# Which side chains suit the helices of an ANTAR protein?

A lone tyrosine stands among the leucines, isoleucines and lysines of a helical surface on the ANTAR domain-containing protein of *Aneurinibacillus danicus*. That protein is the target, and the binder is a 124-residue nanobody. Every structure and binding outcome here comes from computer prediction, with nothing measured.

Target sequence: MDMTKEIHQLKIRLKERKVIDKAKEILAELKNISLAEAYQMLRLKAMSDRQSIETVSRSIVTAYDLIQIEKGKSKNHS

Starting nanobody: QVQLVESGGGLVQAGGSLTLSCVASGRIESILAFGWFRQAPGKEREFVAAIITAISLGNYADSVKGRFTISRDDAKNTVYLQMNSLKPEETAVYYCAAYWLRPDGTRLRPLSYWGQGTQVTVSS

This is the structural model for those sequences.
């Protein structure tokens, strides 16, 4: 396998994992559950919708970011 | 185009409860979240609660957390705000709003759709 192709695929996988990780953190905070439980919710939702975990996660992250803009930044990672 | 219609406002005693409804119609499939906002006379409009439609995930202002609950009936395209233990300072016009993403996904249009508002009055 070409090393350039391998590096590109690794970058894609890293970007996908970053959005999934953020969605897990959002779910865990808002539902007061563990990261493992949050991942299971994402996985079950993705299966139910016949979509990737990344697609479900991106929808959640995008909506959350829009809400935070309106909410003001009084609470973050505290 | 999306239209939002609020209802359920009224007069309630301090400590009481009230349920607001927001019925959404039109091109609602691109809506990522619904929000509730309020504006008291002489004050800026402030965020109360929002619900992320993909997984029905509620998000609240600190001042209402634990007392207010946002929910959604997917079949009716209706968003609810259950308000418990109401305080006189929560007297305001309450607005429903929609967080919309353009179909191509490249541009965010926060709160492009607003209802006309419903008055909530909490007497002491």
């Amino acid at each position: 396998m070409d090393m350039t192709k391998e590096i590109h695929q690794l970058k894609i996988r890293l970007k996908e994992r970053k959005v999934i990780d953020k969605a897990k953190e959002i779910l865990a905070e808002l539902k007061n559950i563990s990261l493992a439980e949050a991942y299971q919710m994402l996985r079950l939702k993705a299966m139910s919708d016949r979509q990737s975990i990344e697609t479900v996660s991106r929808s959640i992250v995008t909506a959350y970011d829009l809400i935070q803009i309106e909410k003001g930044k009084s609470k973050n990672h505290s | 185009q999306v239209q939002l219609v609020e209802s359920g406002g009224g007069l309630v005693q301090a400590g009481g409860s009230l349920t607001l409804s927001c019925v959404a119609s039109g091109r609602i499939e691109s809506i990522l979240a619904f929000g509730w906002f309020r504006q008291a006379p002489g004050k800026e409009r402030e965020f109360v609660a929002a619900i992320i439609t993909a997984i029905s995930l509620g998000n609240y202002a600190d001042s209402v957390k634990g007392r207010f609950t946002i929910s959604r009936d997917d079949a009716k395209n209706t968003v609810y705000l259950q308000m418990n233990s109401l305080k006189p300072e929560e007297t305001a016009v309450y607005y429903c709003a929609a967080y919309w993403l353009r179909p191509d996904g490249t541009r965010l249009r926060p709160l492009s759709y607003w209802g006309q508002g419903t008055q909530v009055t909490v007497s002491s």

Residues are numbered sequentially along each chain, without an antibody numbering scheme. The nanobody meets the target through its three binding loops, CDR1, CDR2 and CDR3, and part of its framework. Each trial makes one swap in the nanobody and compares it with the baseline, the best design so far.

## Trial 1: I55T

Does I55T, in CDR2, improve predicted binding?

Result: No, it makes it worse. The binder's Ile55 lies against target Leu27, Met41, Lys45 and Ile60, while threonine reaches only Leu27 and Ile60. A shorter, more polar side chain probably leaves this greasy patch underfilled. The baseline keeps isoleucine.

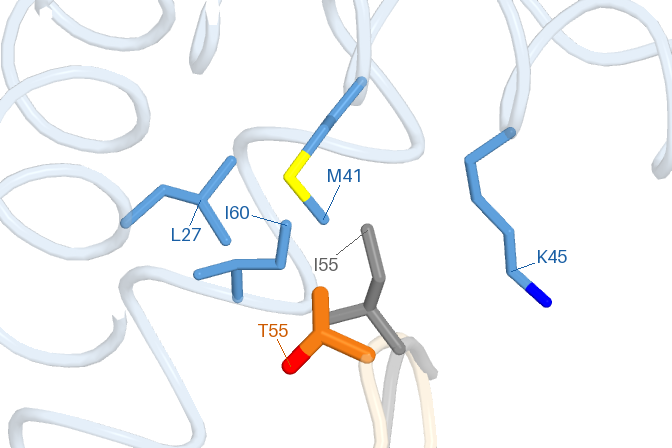
I55T near target Leu27, Met41, Lys45 and Ile60, with the old side chain gray, the new one orange and target residues blue. These views use one predicted model apiece and draw its polar contacts as dashes; the description keeps to bonds found in a majority of the models.

## Trial 2: Y99R

Before Y99R goes on an order sheet, is this CDR3 swap expected to hurt binding?

Result: Yes, predicted binding suffers. The binder's Tyr99 covers target Leu66, Ile67 and Glu70. Arginine forms a salt bridge with Glu70 but gives up both hydrophobic neighbors, and the charge pair apparently cannot repay that loss. Tyrosine stays.

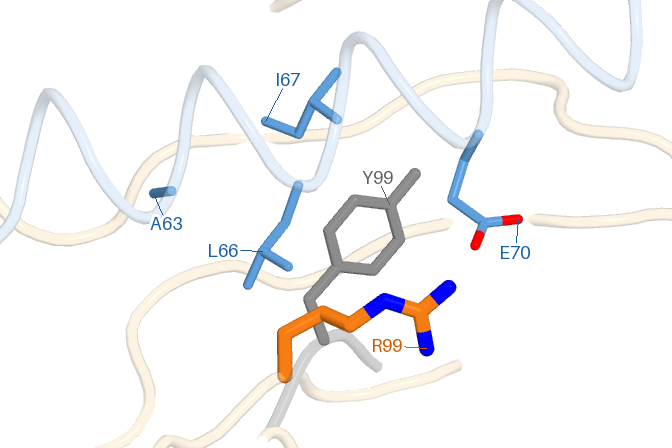
Y99R beside target Leu66, Ile67 and Glu70.

## Trial 3: I52F

Does I52F, in CDR2, improve modelled binding, or is it a liability?

Result: It is a predicted liability. The binder's Ile52 nestles among target Ile60, Ala63, Tyr64 (the lone tyrosine) and Ile67. Phenylalanine trades Ile60 for Leu30, and the binder's Leu57 loses target Leu27. Both side chains are hydrophobic, so shape is the likely problem. The swap is dropped.

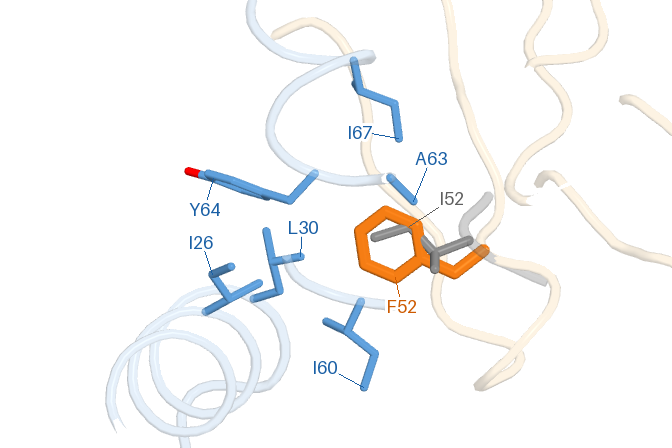
I52F among target Leu30, Ile60, Ala63, Tyr64 and Ile67.

## Trial 4: L108Y

Is L108Y, in CDR3, predicted to be affinity-enhancing, affinity-reducing or affinity-neutral?

Result: About neutral in the model. The binder's Leu108 touches target Leu66, whereas tyrosine finds no lasting partner. Since losing the contact costs so little, it is probably peripheral. The baseline is unchanged.

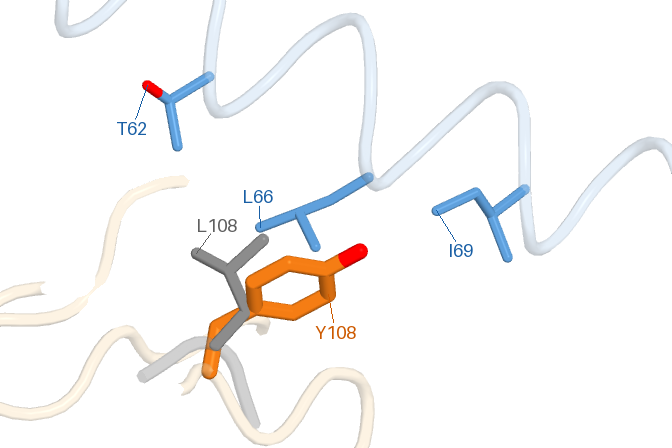
L108Y near target Thr62, Leu66 and Ile69.

## Trial 5: L57Y

Does the CDR2 variant L57Y gain or lose predicted affinity?

Result: It loses predicted affinity. The binder's Leu57 rests on target Leu27, Leu30 and Lys31, but tyrosine only grazes Lys31. The binder's Ile55 also loses target Lys45, although framework Glu44 picks up target His77. The broad ring seems unable to settle where leucine does, and leucine is kept.

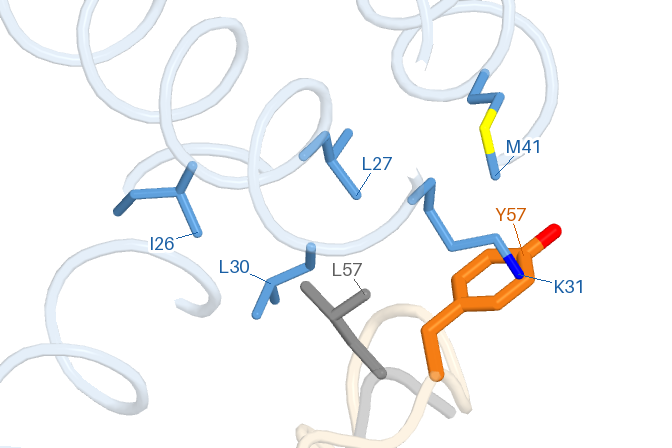
L57Y beside target Leu27, Leu30 and Lys31.

## Trial 6: A54V

Does A54V, in CDR2, improve computed binding?

Result: Yes, the prediction improves. The binder's Ala54 contributes a backbone hydrogen bond to target Lys45. Valine preserves it and adds packing against target Ser59 and Ile60, so its extra methyl groups plausibly fill space that alanine leaves empty. A54V enters the baseline.

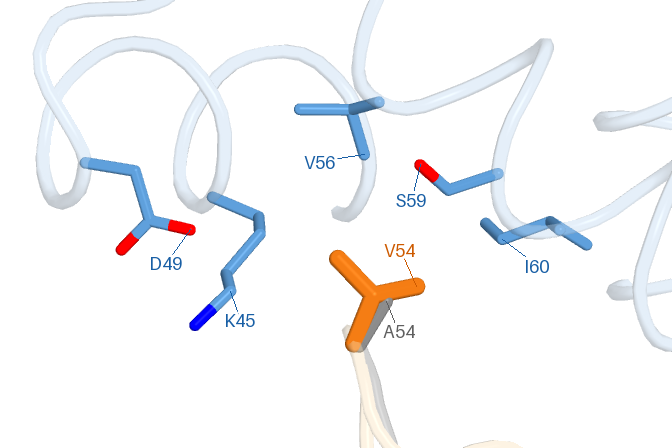
A54V near target Lys45, Ser59 and Ile60.

## Trial 7: V54L

Is V54L, at the same CDR2 position, expected to hurt binding?

Result: Yes, modelled binding suffers. Leucine retains the backbone hydrogen bond to target Lys45 and the contact with Ile60, and it trades Ser59 for packing on Lys45 and Val56. The binder's Ser112 loses a hydrogen bond to target Glu70. With alanine and leucine both behind valine, the space appears to suit a short, branched side chain. Valine stays.

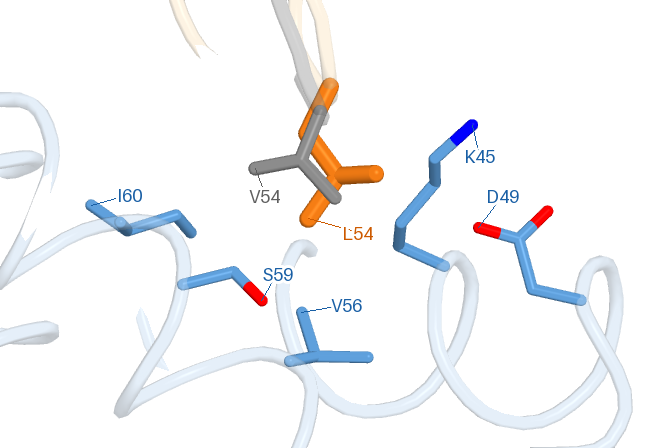
V54L among target Lys45, Val56, Ser59 and Ile60.

## Trial 8: L101N

Is L101N, in CDR3, a predicted improvement or a liability?

Result: Neither, as the prediction hardly moves. The binder's Leu101 touches target Thr62 and Leu66, and asparagine keeps only Thr62. Elsewhere, binder Tyr99 loses target Leu66 and binder Ser112 loses its bond to Glu70. In the framework, Glu44 reaches target His77 and the Phe47 backbone bonds to target Ser74. These shifts may cancel out, and the baseline stands.

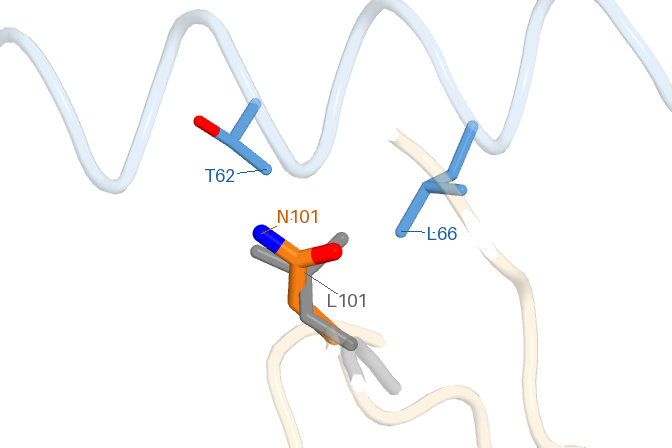
L101N beside target Thr62 and Leu66.

## Trial 9: L32D

How is L32D, in CDR1, classed by the prediction: affinity-enhancing, affinity-reducing or affinity-neutral?

Result: Affinity-reducing, as modelled. The binder's Leu32 sits on target Thr62 and Ala63, while aspartate holds only Ala63. Besides covering less surface, it brings a charge with no evident partner, which is probably costly so close to nonpolar atoms. Leucine remains.

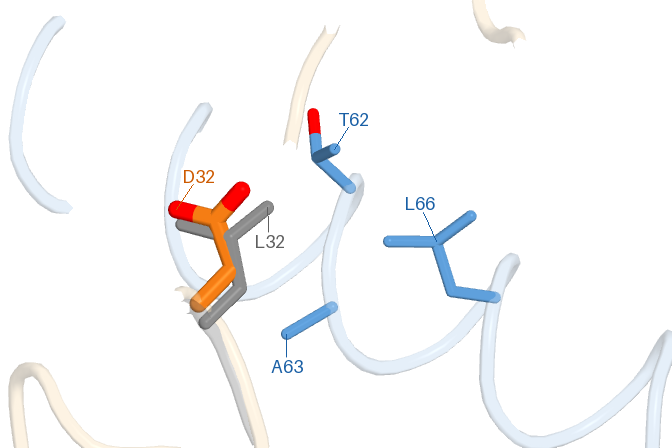
L32D near target Thr62, Ala63 and Leu66.

## Trial 10: W100Q

Does the CDR3 variant W100Q gain or lose computed affinity?

Result: It gains computed affinity. Neither tryptophan nor glutamine makes a persistent contact with the target. The binder even loses Pro110's contact with target Leu66 and Ser112's hydrogen bond to target Glu70. The contacts do not explain the gain, and an effect on loop shape is only a guess. W100Q joins A54V in the baseline.

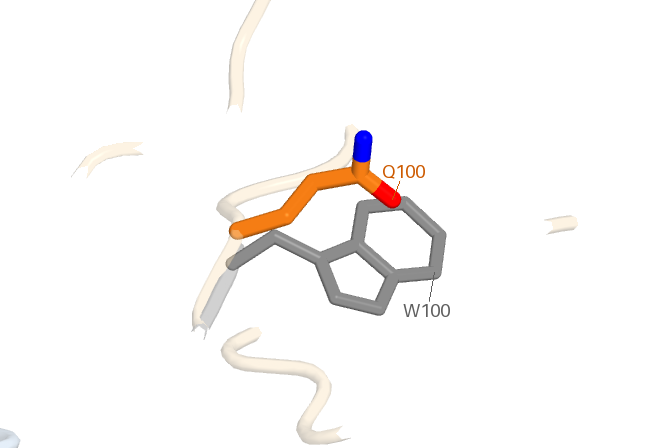
W100Q, with no target residue close enough to be drawn.

## Trial 11: N59Q

Does N59Q, in CDR2, improve predicted binding?

Result: No, it is roughly neutral. In this baseline, the binder's Asn59 touches only target Leu30. The longer glutamine also reaches Tyr64 and Ile67 and forms a hydrogen bond with Gln68. Ordering a flexible polar side chain and stripping away its water may cost about as much as these contacts return. Asparagine stays.

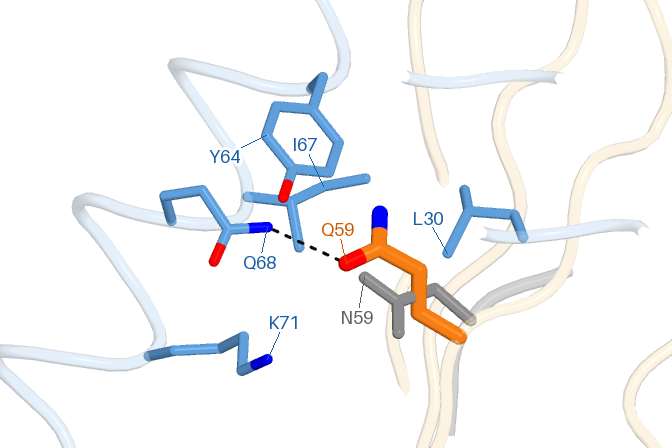
N59Q among target Leu30, Tyr64, Ile67 and Gln68.

## Trial 12: I52Y

Before anyone orders I52Y, is this CDR2 swap expected to hurt binding?

Result: Yes, predicted binding weakens. Like phenylalanine, tyrosine keeps target Ala63, Tyr64 and Ile67 but exchanges Ile60 for Leu30. Target Ile67 loses binder Ala33 and gains binder Tyr99, while binder Val54 gains target Lys45. Both rings shift in the same way, suggesting that this spot fits a compact aliphatic side chain better. Isoleucine is retained.

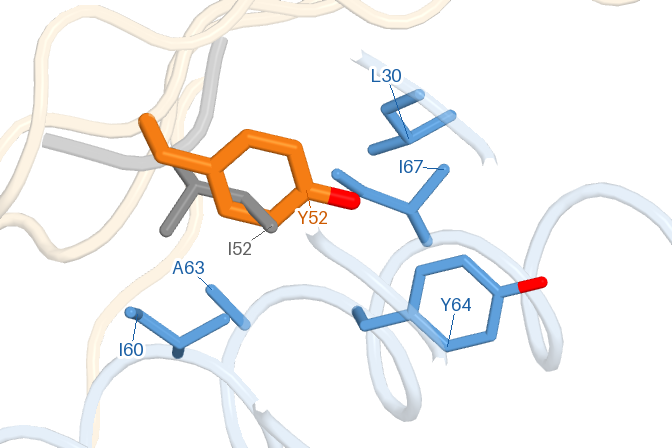
I52Y among target Leu30, Ile60, Ala63, Tyr64 and Ile67.

## Trial 13: L57G

Does L57G, in CDR2, help modelled binding, or is it a liability?

Result: It is a liability in the model. Glycine loses target Leu27 and only brushes Leu30 and Lys31. Its binder neighbors rearrange too. Val54 loses target Ser59 and trades its hydrogen bond to Lys45 for packing, while Ile55 leaves Lys45 and gains a backbone bond to target Lys31. Leucine apparently supplies a fit that neither glycine nor tyrosine can match, and it stays.

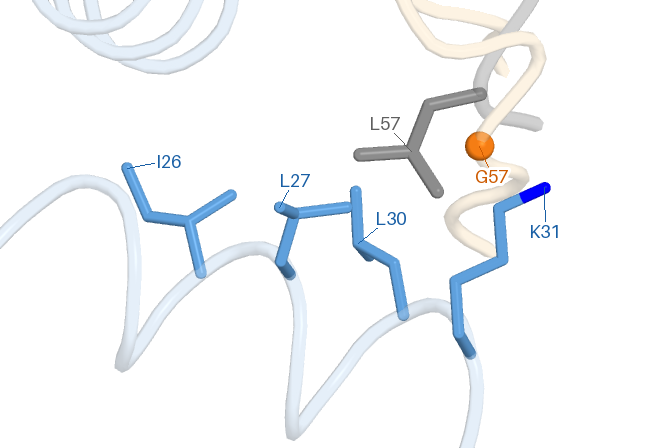
L57G beside target Leu27, Leu30 and Lys31.

## Trial 14: I55L

Is I55L, in CDR2, expected to enhance affinity, reduce it or leave it alone?

Result: It enhances predicted affinity. In this baseline, the binder's Ile55 touches target Leu27, Lys45 and Ile60. Leucine reaches Met41 in place of Ile60, which binder Leu57 now picks up. Binder Val54 loses target Ser59 and packs against Lys45 instead of bonding to it. Leucine has isoleucine's size but branches farther from the backbone, which may seat the loop better while keeping the nonpolar bulk that threonine lacks. I55L joins the baseline.

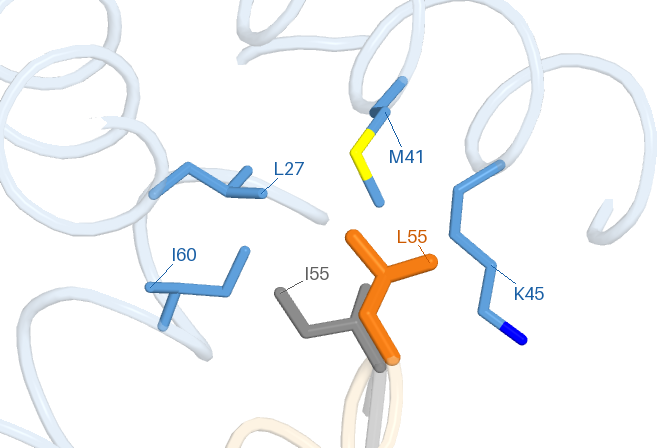
I55L among target Leu27, Met41, Lys45 and Ile60.

## Trial 15: I52K

Does the CDR2 variant I52K gain or lose predicted affinity?

Result: It loses predicted affinity by a wide margin. The binder's Ile52 lies against target Ala63, Tyr64 and Ile67. With lysine, the model cannot place the nanobody reliably, so there are no new contacts to interpret. Burying a charge among these largely nonpolar residues is a likely cause. The swap is discarded.

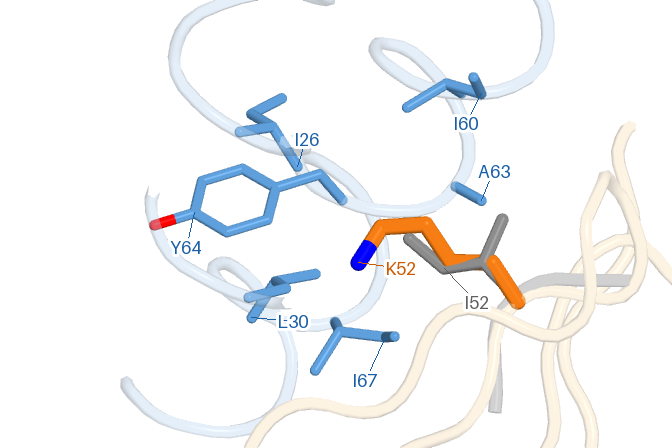
I52K with target Ile60, Ala63, Tyr64 and Ile67.

## Trial 16: L101G

Does L101G, in CDR3, improve computed binding?

Result: No, the prediction is about the same. Glycine gives up leucine's contact with target Thr62. Binder Leu32 loses target Ala63, and binder Ala33 loses target Ile67. Binder Asn59 moves from target Leu30 to Ile67 and bonds to Lys71, while the binder's Phe47 backbone bonds to target Ser74. With asparagine also tolerated, the side chain at 101 seems to matter little. The baseline holds.

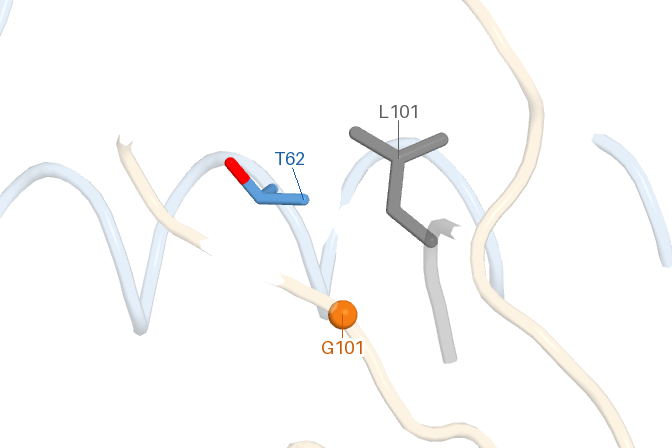
L101G near target Thr62.

## Trial 17: L32Y

Is L32Y, in CDR1, expected to hurt binding?

Result: Yes, computed binding suffers. Tyrosine keeps leucine's contact with target Ala63 but trades Thr62 for Leu66. Binder Asn59 gains a hydrogen bond to target Lys71, which does not make up the difference. Aspartate also loses Thr62, so a close fit over Thr62 and Ala63 together may be what counts. Leucine stays.

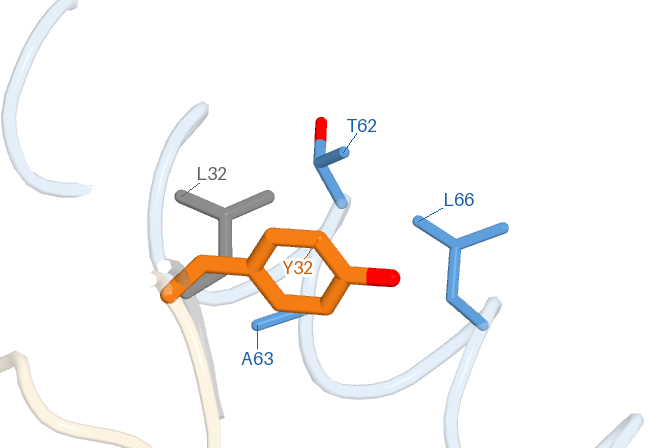
L32Y beside target Thr62, Ala63 and Leu66.

## Trial 18: G58W

Does G58W, in CDR2, improve predicted binding, or is it a liability?

Result: It is a predicted liability. The binder's Gly58 only skims target Leu30, and tryptophan, for all its size, merely skims Leu30 and Lys31. These contacts do not account for the drop. Glycine may allow a backbone shape that tryptophan resists, and the baseline keeps it.

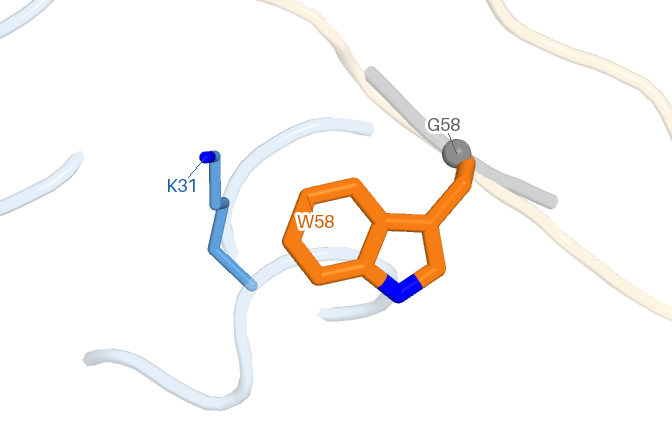
G58W near target Lys31.

## Trial 19: L32W

Is L32W, in CDR1, predicted to be affinity-enhancing, affinity-reducing or affinity-neutral?

Result: Strongly affinity-reducing in the model. Like tyrosine, tryptophan keeps target Ala63 and trades Thr62 for Leu66, and here binder Ala33 also loses target Ile67. New hydrogen bonds, from binder Phe47 to target Ser74 and from binder Asn59 and Tyr60 to target Lys71, fail to compensate. The larger ring probably pushes CDR1 further from its best fit. The swap is dropped.

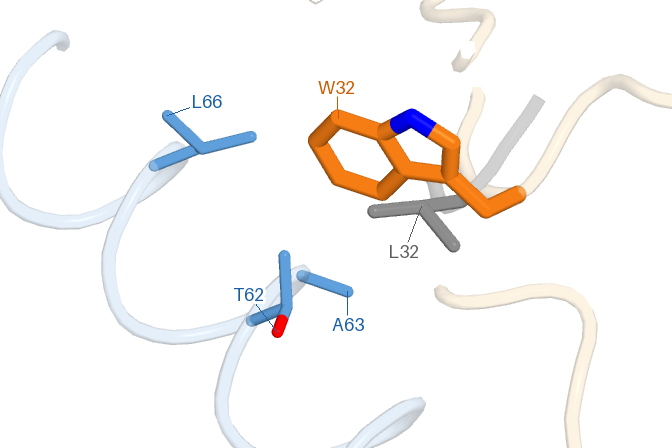
L32W beside target Thr62, Ala63 and Leu66.

## Which design comes out best?

The best design carries A54V, I55L and W100Q. It is predicted to bind far better than the starting nanobody, and its interface is modelled with confidence.

Final nanobody: QVQLVESGGGLVQAGGSLTLSCVASGRIESILAFGWFRQAPGKEREFVAAIITVLSLGNYADSVKGRFTISRDDAKNTVYLQMNSLKPEETAVYYCAAYQLRPDGTRLRPLSYWGQGTQVTVSS

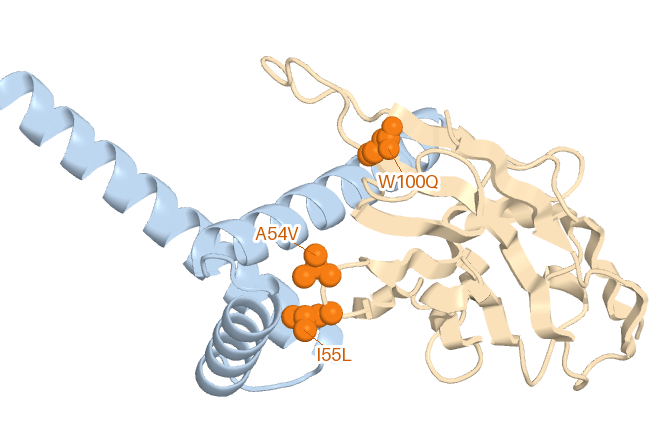
The whole final complex, with the target pale blue, the binder pale orange and the side chains that differ from the start as orange spheres.

## What does this target want from a binder?

The predictions favor aliphatic side chains of closely matched shape, above all in CDR2. Binder position 52 does best with isoleucine against target Ala63, Tyr64 and Ile67, and position 54 with valine beside Lys45 and Ile60. Leucine is preferred at 55, against target Leu27, Met41 and Lys45, and at 57, against Leu27, Leu30, Lys31 and Ile60.

In the other loops, the models favor binder Leu32 over target Thr62 and Ala63, and binder Tyr99 across target Leu66 and Glu70. Glutamine beats tryptophan at binder position 100, for reasons the contacts do not show. Positions 59, 101 and 108 tolerate the swaps tried. Binder Ala33, Phe47 and Ala50 also surround target Ile67, but their preferences are untested.

The predictions argue against aromatic rings at binder positions 32, 52 and 57, tryptophan at 58, lysine at 52 and aspartate at 32. They also disfavor shrinking 55 or 57, lengthening valine at 54, and giving up Tyr99's packing for a salt bridge. On this surface, a well-fitted nonpolar side chain appears to be worth more than an added polar contact.